Designing a minibinder against the transferase psf-1

The target is psf-1, a 4'-phosphopantetheinyl transferase from Flavobacteriaceae, or possibly one domain of it. Its site combines a hydrophobic patch rich in aromatic rings, an acidic cluster and a more polar flank. A 68-residue minibinder meets these mainly through its second helix and an aspartate-rich loop. All structures and effects here are computed rather than measured, with each effect reflecting how a predicted interface is rated.

Target sequence: METARVHISFLDLKSTELIPTKPHHLDADEILIYTLYLPDFIELKSDLFRFLRKEEKERAEQFYKEIDKNRFIIYRSILKFVLAAHTNLEVKHICLDYDVNKKPFLASHPFLYFNISHSEDFAVIAVSHNKVGIDIEYKSENFNFSNLFPDIFDDKEMHAIQNATEKQQTFYTFWTRKEAFAKGLGKGIDEDFKYIPCLDGQQNLNPALFTNNKNWQICSFVFTNTYLAAVAFESNTATAENIILYTIPNSMKSLLELTQVREKTSFISLDN

Starting binder: MRLDTPEERAAFFNELIDSPGLNFTLRYYDDDSDDPVDYDVDDDDENVRRVVRLLLLRAYLKRSDVDI

Backbone model:
Amino acid sequence: METARVHISFLDLKSTELIPTKPHHLDADEILIYTLYLPDFIELKSDLFRFLRKEEKERAEQFYKEIDKNRFIIYRSILKFVLAAHTNLEVKHICLDYDVNKKPFLASHPFLYFNISHSEDFAVIAVSHNKVGIDIEYKSENFNFSNLFPDIFDDKEMHAIQNATEKQQTFYTFWTRKEAFAKGLGKGIDEDFKYIPCLDGQQNLNPALFTNNKNWQICSFVFTNTYLAAVAFESNTATAENIILYTIPNSMKSLLELTQVREKTSFISLDN
Amino acid sequence: MRLDTPEERAAFFNELIDSPGLNFTLRYYDDDSDDPVDYDVDDDDENVRRVVRLLLLRAYLKRSDVDI
């Protein structure tokens, strides 16, 4: 059995301007990451809600707190705009299916892989022709879950946190790496989570636990001072040099232009 | 029971860590799914208990809804 590997690194990613009338074609070696600051979309919420399917509207009503409901409406609808932009489907016709582990996929386009994560005021969406997972976390200054570290980290990883100058940042860096990889595989959190490697550099993957001889990369990044993120992807074709970070525009005009239906649908009633 | 505030989530989380012998179903509301996911917790299986502690940590970090 060949030993699968993961390369783990910290990248300095810069936001690239997203031009809605000139949408980016997704190449086979790319990972696109779309970011959005959720408060900027509050005034669009009513318009965005109209693009949700019945099941998604019903899910929105299940949230306990209004802020969480509003965030869901925003990031779920924006996910549909992003997927529409990459598929030439109409936004309202984007229909997510779910595998046995409840990971969403687009059955009409099974080789368009995507993953979404949100924390506090931000959401991030990764899109690729390669399997991909993404995680973002707000770095809380008051976090102390060190009694859980034996559940999360092996001895080398715990030693790295204990010796780190910035212990909280190191925890979130390692946590987001493990989460992104687990989401990329579609496993979620299970008893193997501890054995996901999170130290920098070349790491071995146990093929009995994680992948069938597929190599991966995990790339940590910071795009604000207070949020840490990681993206994990199968690296047979994709490379870390081809990660592109975009900011989603916060107007309905720009969102509609992003899907390239603007010229044929610039007169679409938002009442459909 | 839903856990509405960070303080309630932290208190419940700490109680589960310290309390052996609980059997329950954890209902987790994932931001990526239309349906919640249920996890049956068996107090005699330490692997299951570790997974539940990690799911509660994820829920705390993400502000996800959890039912017991």

Substitutions are always in the binder, and each variant is compared with the parent sequence, the best design so far.

1. What follows from Arg2Met, Asp34Asn and Arg58Val? Arg2 touches target Tyr64, while Asp34 and Arg58 form salt bridges with target Arg76 and Glu179, respectively. Prediction: The calculation strongly disfavors this variant and yields no reliable pose. Removing the charges behind those bridges is a plausible cause.

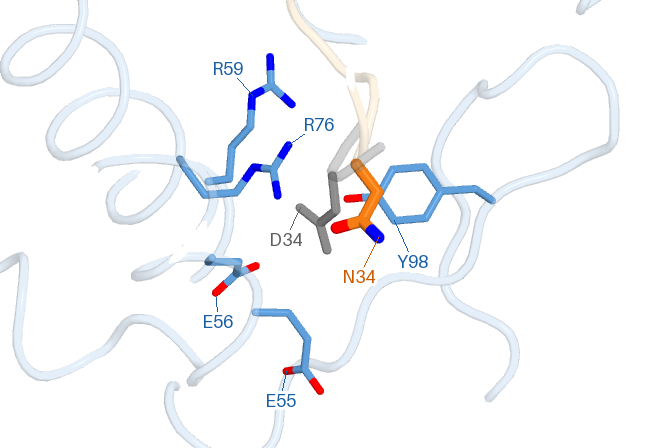
Asp34Asn near target Arg76 and Tyr98, with the old side chain gray, the new one orange and target residues blue. In every panel, a dashed line is a polar contact in that particular model; the text counts only contacts that most of the models share.

2. How does the binder respond to Ile17Val, Asn47Glu and Leu57Glu? Ile17 touches target Leu148, Asn47 hydrogen-bonds to target Glu191, and Leu57 rests against target Phe145, Leu148 and Trp175. Prediction: The set is predicted to be strongly deleterious, leaving the binder's placement uncertain. Glu57 would probably bury a charge among hydrophobic groups, and Glu47 may repel target Glu191.

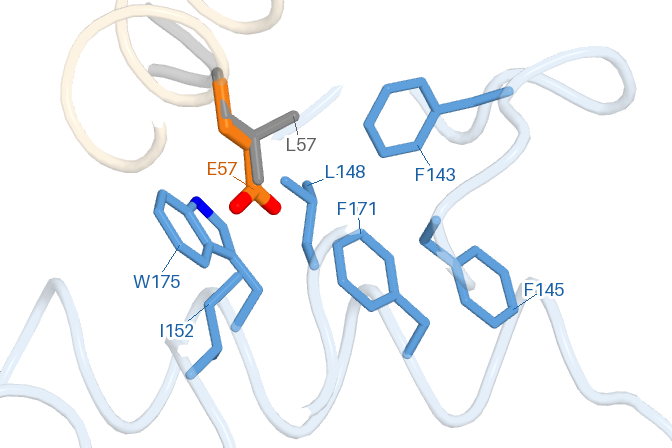
Leu57Glu beside target Phe145, Leu148 and Trp175.

3. What do Asp4Asn, Arg58Asn and Lys62Glu do? Asp4 contacts target Tyr64 and Lys65, Arg58 pairs with target Glu179, and Lys62 bridges target Asp135 and Glu137. Prediction: They are disfavored. Asn4 has no stable partner, and Asn58 offers target Glu179 a hydrogen bond in place of the salt bridge. Glu62 faces the acidic cluster, suggesting charge repulsion.

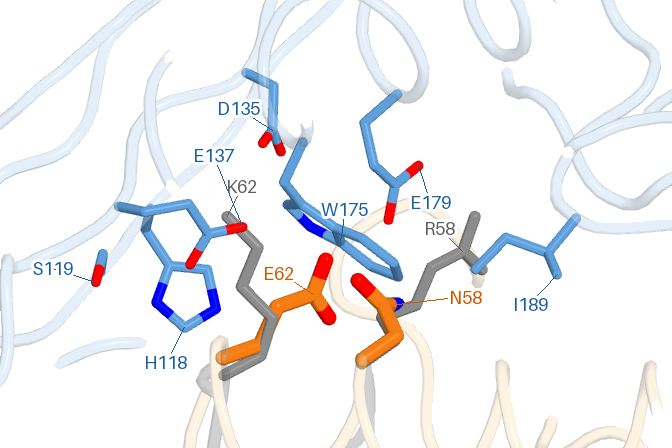
Lys62Glu and Arg58Asn near target Asp135, Glu137 and Glu179.

4. How do Leu55Trp, Leu61Ile and Asp65Ser fare? Leu55 touches target Ile189, Leu61 lies against target Glu137, Tyr172 and Trp175, and Asp65 sits near the like-charged target Asp68. Prediction: The computed effect is deleterious. Trp55 hydrogen-bonds to the backbone of target Ile189, and Ile61 trades target Tyr172 for Phe171. The binder shifts and loses contacts with target Tyr64, Tyr98 and Lys102, which may outweigh any relief from repulsion.

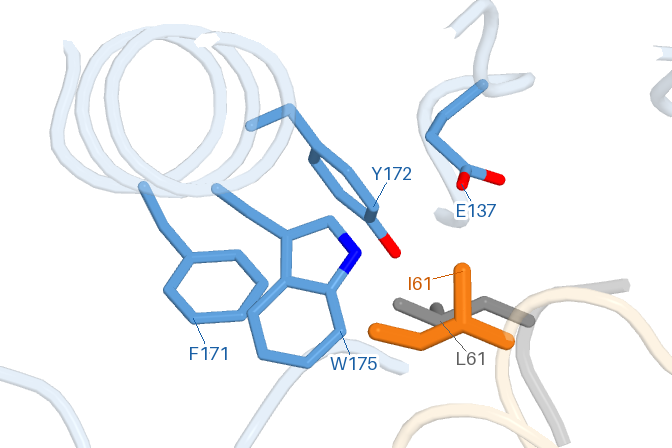
Leu61Ile beside target Phe171, Tyr172 and Trp175.

5. What comes of Glu15Ser, Ser33Tyr and Val51Arg? Glu15 has no regular partner, Ser33 touches target Tyr98, and Val51 meets target Ile189, Asp190 and Glu191. Prediction: The calculation disfavors them. Arg51 gains a salt bridge with target Glu191, but Tyr33 leaves target Tyr98 for Lys102, and binder Asp32 approaches target Asp135. The disturbed loop may cost more than the bridge returns.

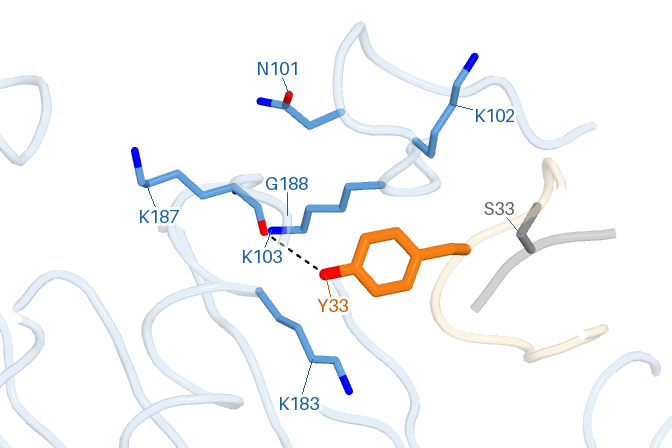
Ser33Tyr near target Lys102 and Lys183, with the old binder laid onto the new pose.

6. What happens with Asp35Trp, Arg58His and Leu61Asn? Asp35 grazes target Lys102, Arg58 bridges to target Glu179, and Leu61 leans on target Tyr172 and Trp175. Prediction: This combination is predicted to be highly deleterious, and no dependable pose emerges. Histidine lacks arginine's reach and reliable charge, and polar asparagine probably suits the aromatic patch poorly.

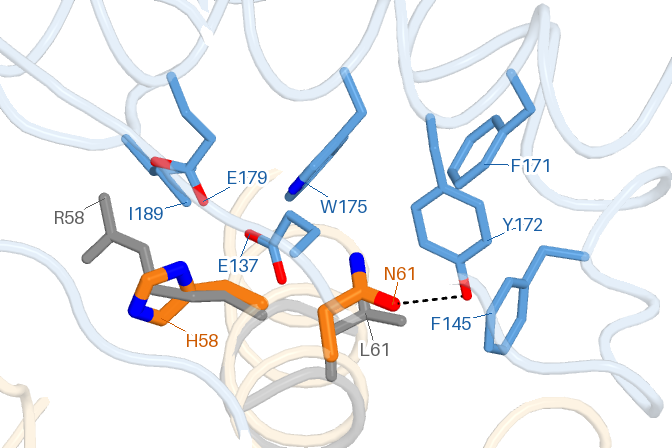
Leu61Asn and Arg58His near target Tyr172, Trp175 and Glu179.

7. Where do Leu54Phe, Arg58Tyr and Leu61Glu lead? Leu54 nestles against target Ile152, Ile189 and Phe193, while Arg58 and Leu61 meet target Glu179 and Trp175, respectively. Prediction: The variant is heavily disfavored and cannot be placed with confidence. Removing a positive charge and adding a negative one beside the acidic cluster is a likely cause, and Phe54 may add crowding.

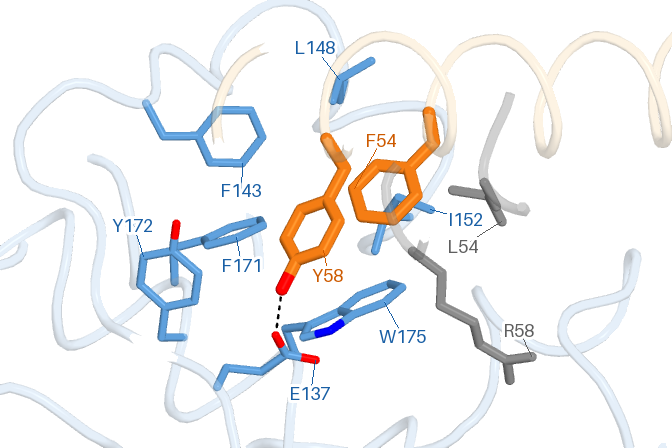
Leu54Phe and Arg58Tyr with target Ile152, Phe171 and Trp175.

8. How do Phe13Tyr, Asn14Gln and Leu57Phe affect the interface? Phe13 and Leu57 both touch target Phe145 and Leu148, Leu57 also reaches target Trp175, and Asn14 has no lasting contact. Prediction: They are predicted to be beneficial, and this variant becomes the parent sequence. Phe57 keeps leucine's partners and adds target Phe143, Ile152 and Phe171. Tyr13 stays on target Leu148, and Gln14 hydrogen-bonds to target Asn147. Fuller packing of the aromatic patch probably helps, although no substitution is tested alone.

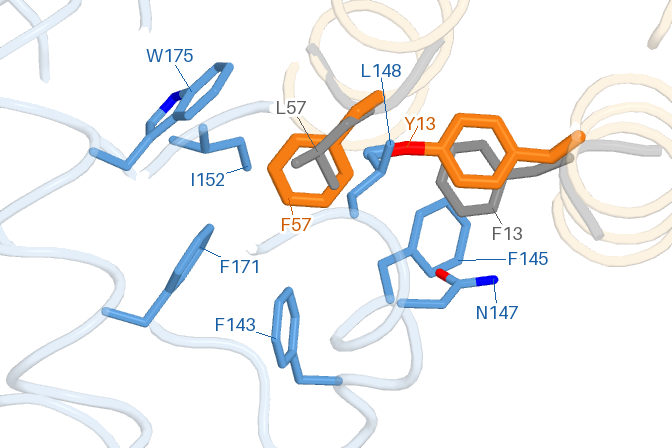
Leu57Phe and Phe13Tyr with target Phe143, Phe145, Leu148 and Phe171.

9. What is the effect of Arg9Lys, Asp31His and Asp34Tyr? Arg9 has no steady partner, Asp31 engages target His118 and forms a salt bridge with target Arg59, and Asp34 engages target Tyr98 and forms one with target Arg76. Prediction: The calculation favors this set, which is carried into the parent sequence. His31 touches target Phe63 and hydrogen-bonds to target Tyr75 and His118, while Tyr34 lies across target Glu55, Glu56, Arg59 and Tyr98. Ring packing and hydrogen bonding seem to outweigh the lost bridges.

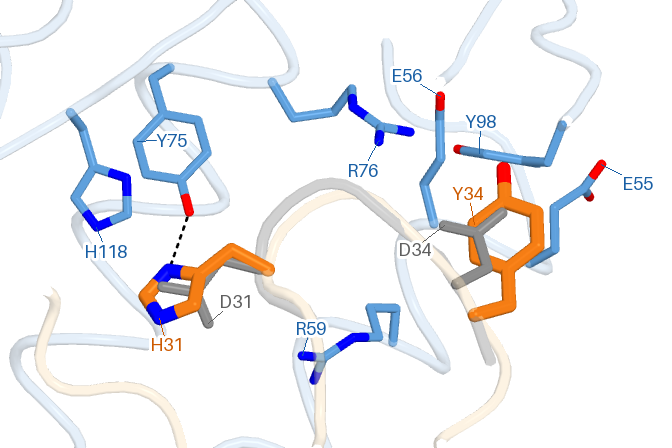
Asp34Tyr and Asp31His near target Arg59, Tyr75, Tyr98 and His118.

10. What follows from Asp4Glu, Phe57Ile and Tyr60Gly? Asp4 touches target Lys65, Phe57 sits in the aromatic patch, and Tyr60 covers target Phe143 and Phe145. Prediction: A deleterious effect is expected. Ile57 loses target Phe143, Phe145 and Phe171, and Gly60 makes no lasting contact. The missing rings probably matter, and glycine may also loosen the helix.

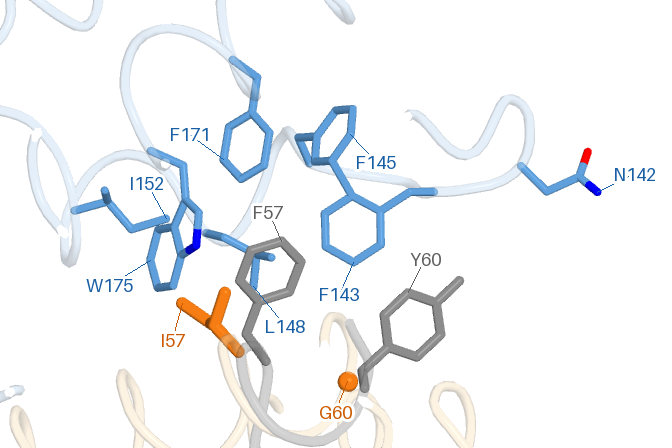
Phe57Ile and Tyr60Gly beside target Phe143, Phe145 and Trp175.

11. How do Asp32Ala, Arg50Tyr and Arg53Tyr fare? The Asp32 backbone hydrogen-bonds to target Arg76 and Tyr98, and both arginines meet target Asp151, Arg53 through a salt bridge. Prediction: They are strongly disfavored. The pose shifts, Ala32 moves to target Tyr75 and Ser117, and Tyr53 only brushes the surface. Tyr50 still touches target Asp151, but neutral rings presumably cannot replace the charge pairing.

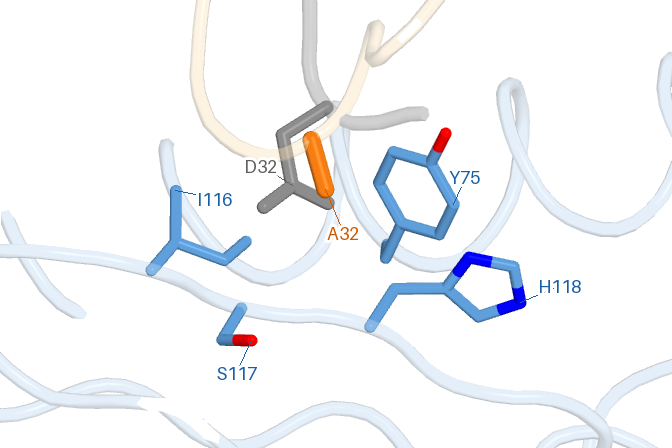
Asp32Ala near target Tyr75 and Ser117, with the old binder laid onto the new pose.

12. What do Arg2Tyr, Phe57Leu and Tyr60Trp bring? Arg2 touches target Tyr64, while Phe57 and Tyr60 share target Phe143 and Phe145. Prediction: The variant is predicted to be strongly deleterious. Tyr2 keeps arginine's partner, but neither Leu57 nor Trp60 reaches target Phe143, and Leu57 also misses target Phe171. A larger ring at position 60 apparently cannot make up for losing the one at 57.

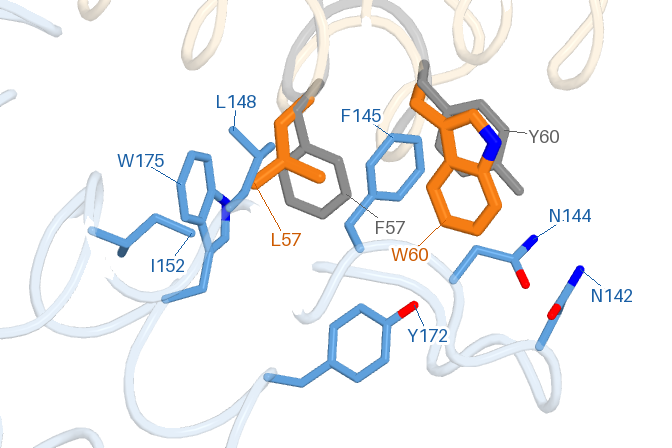
Phe57Leu and Tyr60Trp near target Phe145, Leu148 and Trp175.

13. How does this parent sequence take Ser33Tyr, Asp44Asn and Val51Arg? Ser33 contacts target Arg59, Tyr98 and Lys102, Asp44 has no stable partner, and Val51 touches target Asp190. Prediction: The calculation disfavors the set by a wide margin. Tyr33 reaches target Pro104, Asn115 and Lys183, and Arg51 pairs with target Glu191, yet binder His31 and Asp32 lose hydrogen bonds to target Tyr75 and Arg76. As in variant 5, bulk at position 33 may distort the loop, though Arg51 is present both times.

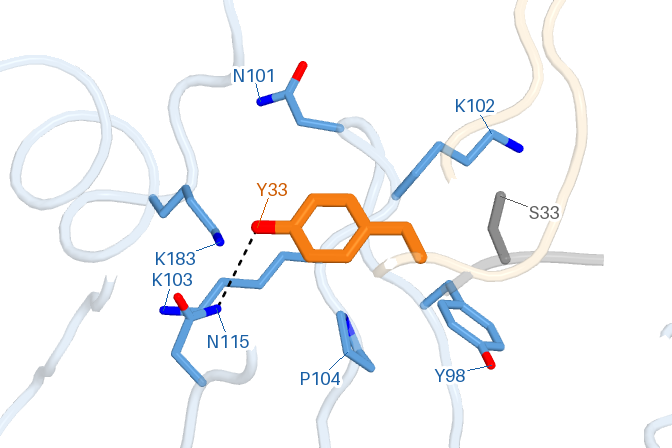
Ser33Tyr among target Tyr98, Lys102, Pro104 and Asn115.

14. What results from Tyr29Leu, His31Asp and Phe57Leu? Tyr29 skims the target, His31 hydrogen-bonds to target Tyr75 and His118, and Phe57 occupies the aromatic patch. Prediction: A large deleterious effect is computed. Leu29 finds target Phe63, but Asp31 lacks the hydrogen bond to target Tyr75, and Leu57 gives up target Phe143 and Phe171. Either reversion could contribute.

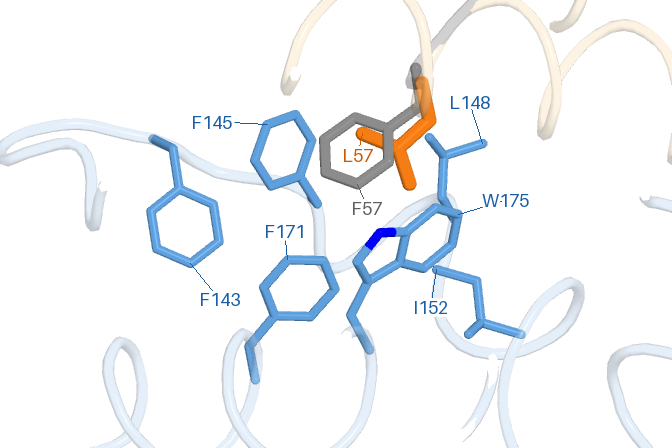
Phe57Leu beside target Phe143, Phe145 and Phe171.

15. Where do Asp30Tyr, Phe57Val and Tyr60Phe lead? The Asp30 backbone hydrogen-bonds to target Arg59, and Phe57 and Tyr60 both lie against target Phe143 and Phe145. Prediction: This variant is heavily disfavored. Tyr30 preserves the backbone bond, but Phe60 keeps only target Phe143, and Val57 reaches none of the patch's phenylalanines. Valine is probably too short, and it is also a poor helix former.

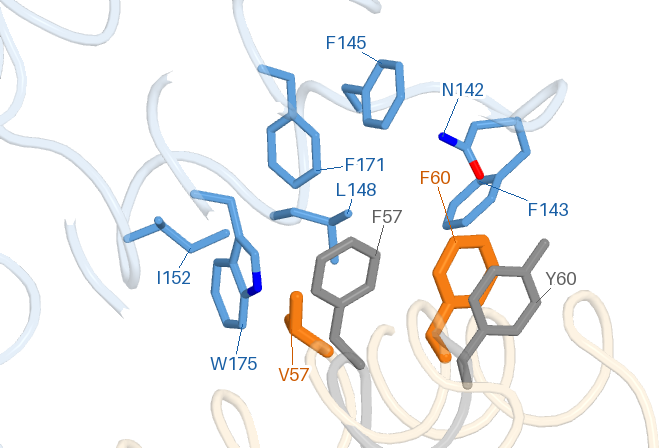
Phe57Val and Tyr60Phe near target Phe143, Phe145 and Trp175.

16. What happens with Asp4Glu, Lys62Asp and Asp67Leu? Asp4 touches target Lys65, Lys62 bridges target Asp135 and Glu137 and hydrogen-bonds to target Ser117, and Asp67 hydrogen-bonds to target Tyr64. Prediction: The substitutions are predicted to be deleterious. Glu4 moves to target Tyr64, Leu67 has no steady partner, and Asp62 merely grazes target His118. As in variant 3, an acid seems ill suited to the acidic cluster.

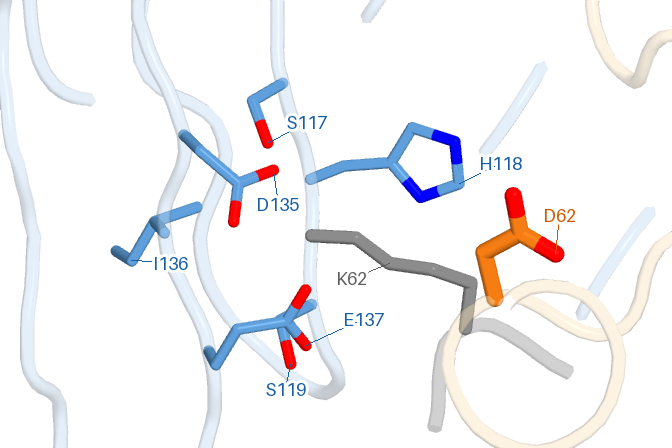
Lys62Asp near target His118, Asp135 and Glu137.

The best design overall is variant 9, which the calculation strongly favors over the start and models with a confident interface. It carries Arg9Lys, Phe13Tyr, Asn14Gln, Asp31His, Asp34Tyr and Leu57Phe.

Final binder: MRLDTPEEKAAFYQELIDSPGLNFTLRYYDHDSYDPVDYDVDDDDENVRRVVRLLLFRAYLKRSDVDI

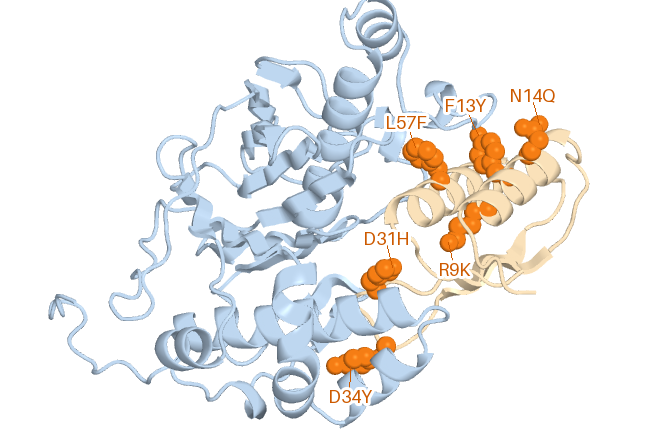
The final complex, with the target pale blue, the binder pale orange and side chains that differ from the start as orange spheres.

Because substitutions always come in groups, what this target wants at each position is an inference. Along the binder's second helix, the predictions favor hydrophobic side chains facing the aromatic patch: a ring at Phe57, flanked by Leu54, Tyr60 and Leu61. They also favor long, positive side chains opposite the target's acids, with Arg53 at target Asp151, Arg58 at target Glu179, and Lys62 at target Asp135 and Glu137. In the binder's loop, they favor His31 and Tyr34, rings with polar groups, around Asp32 and a small Ser33. They disfavor variants that shrink position 57, put acids at 57, 61 or 62, remove the charge at 53 or 58, or combine a bulky residue at 33 with arginine at 51.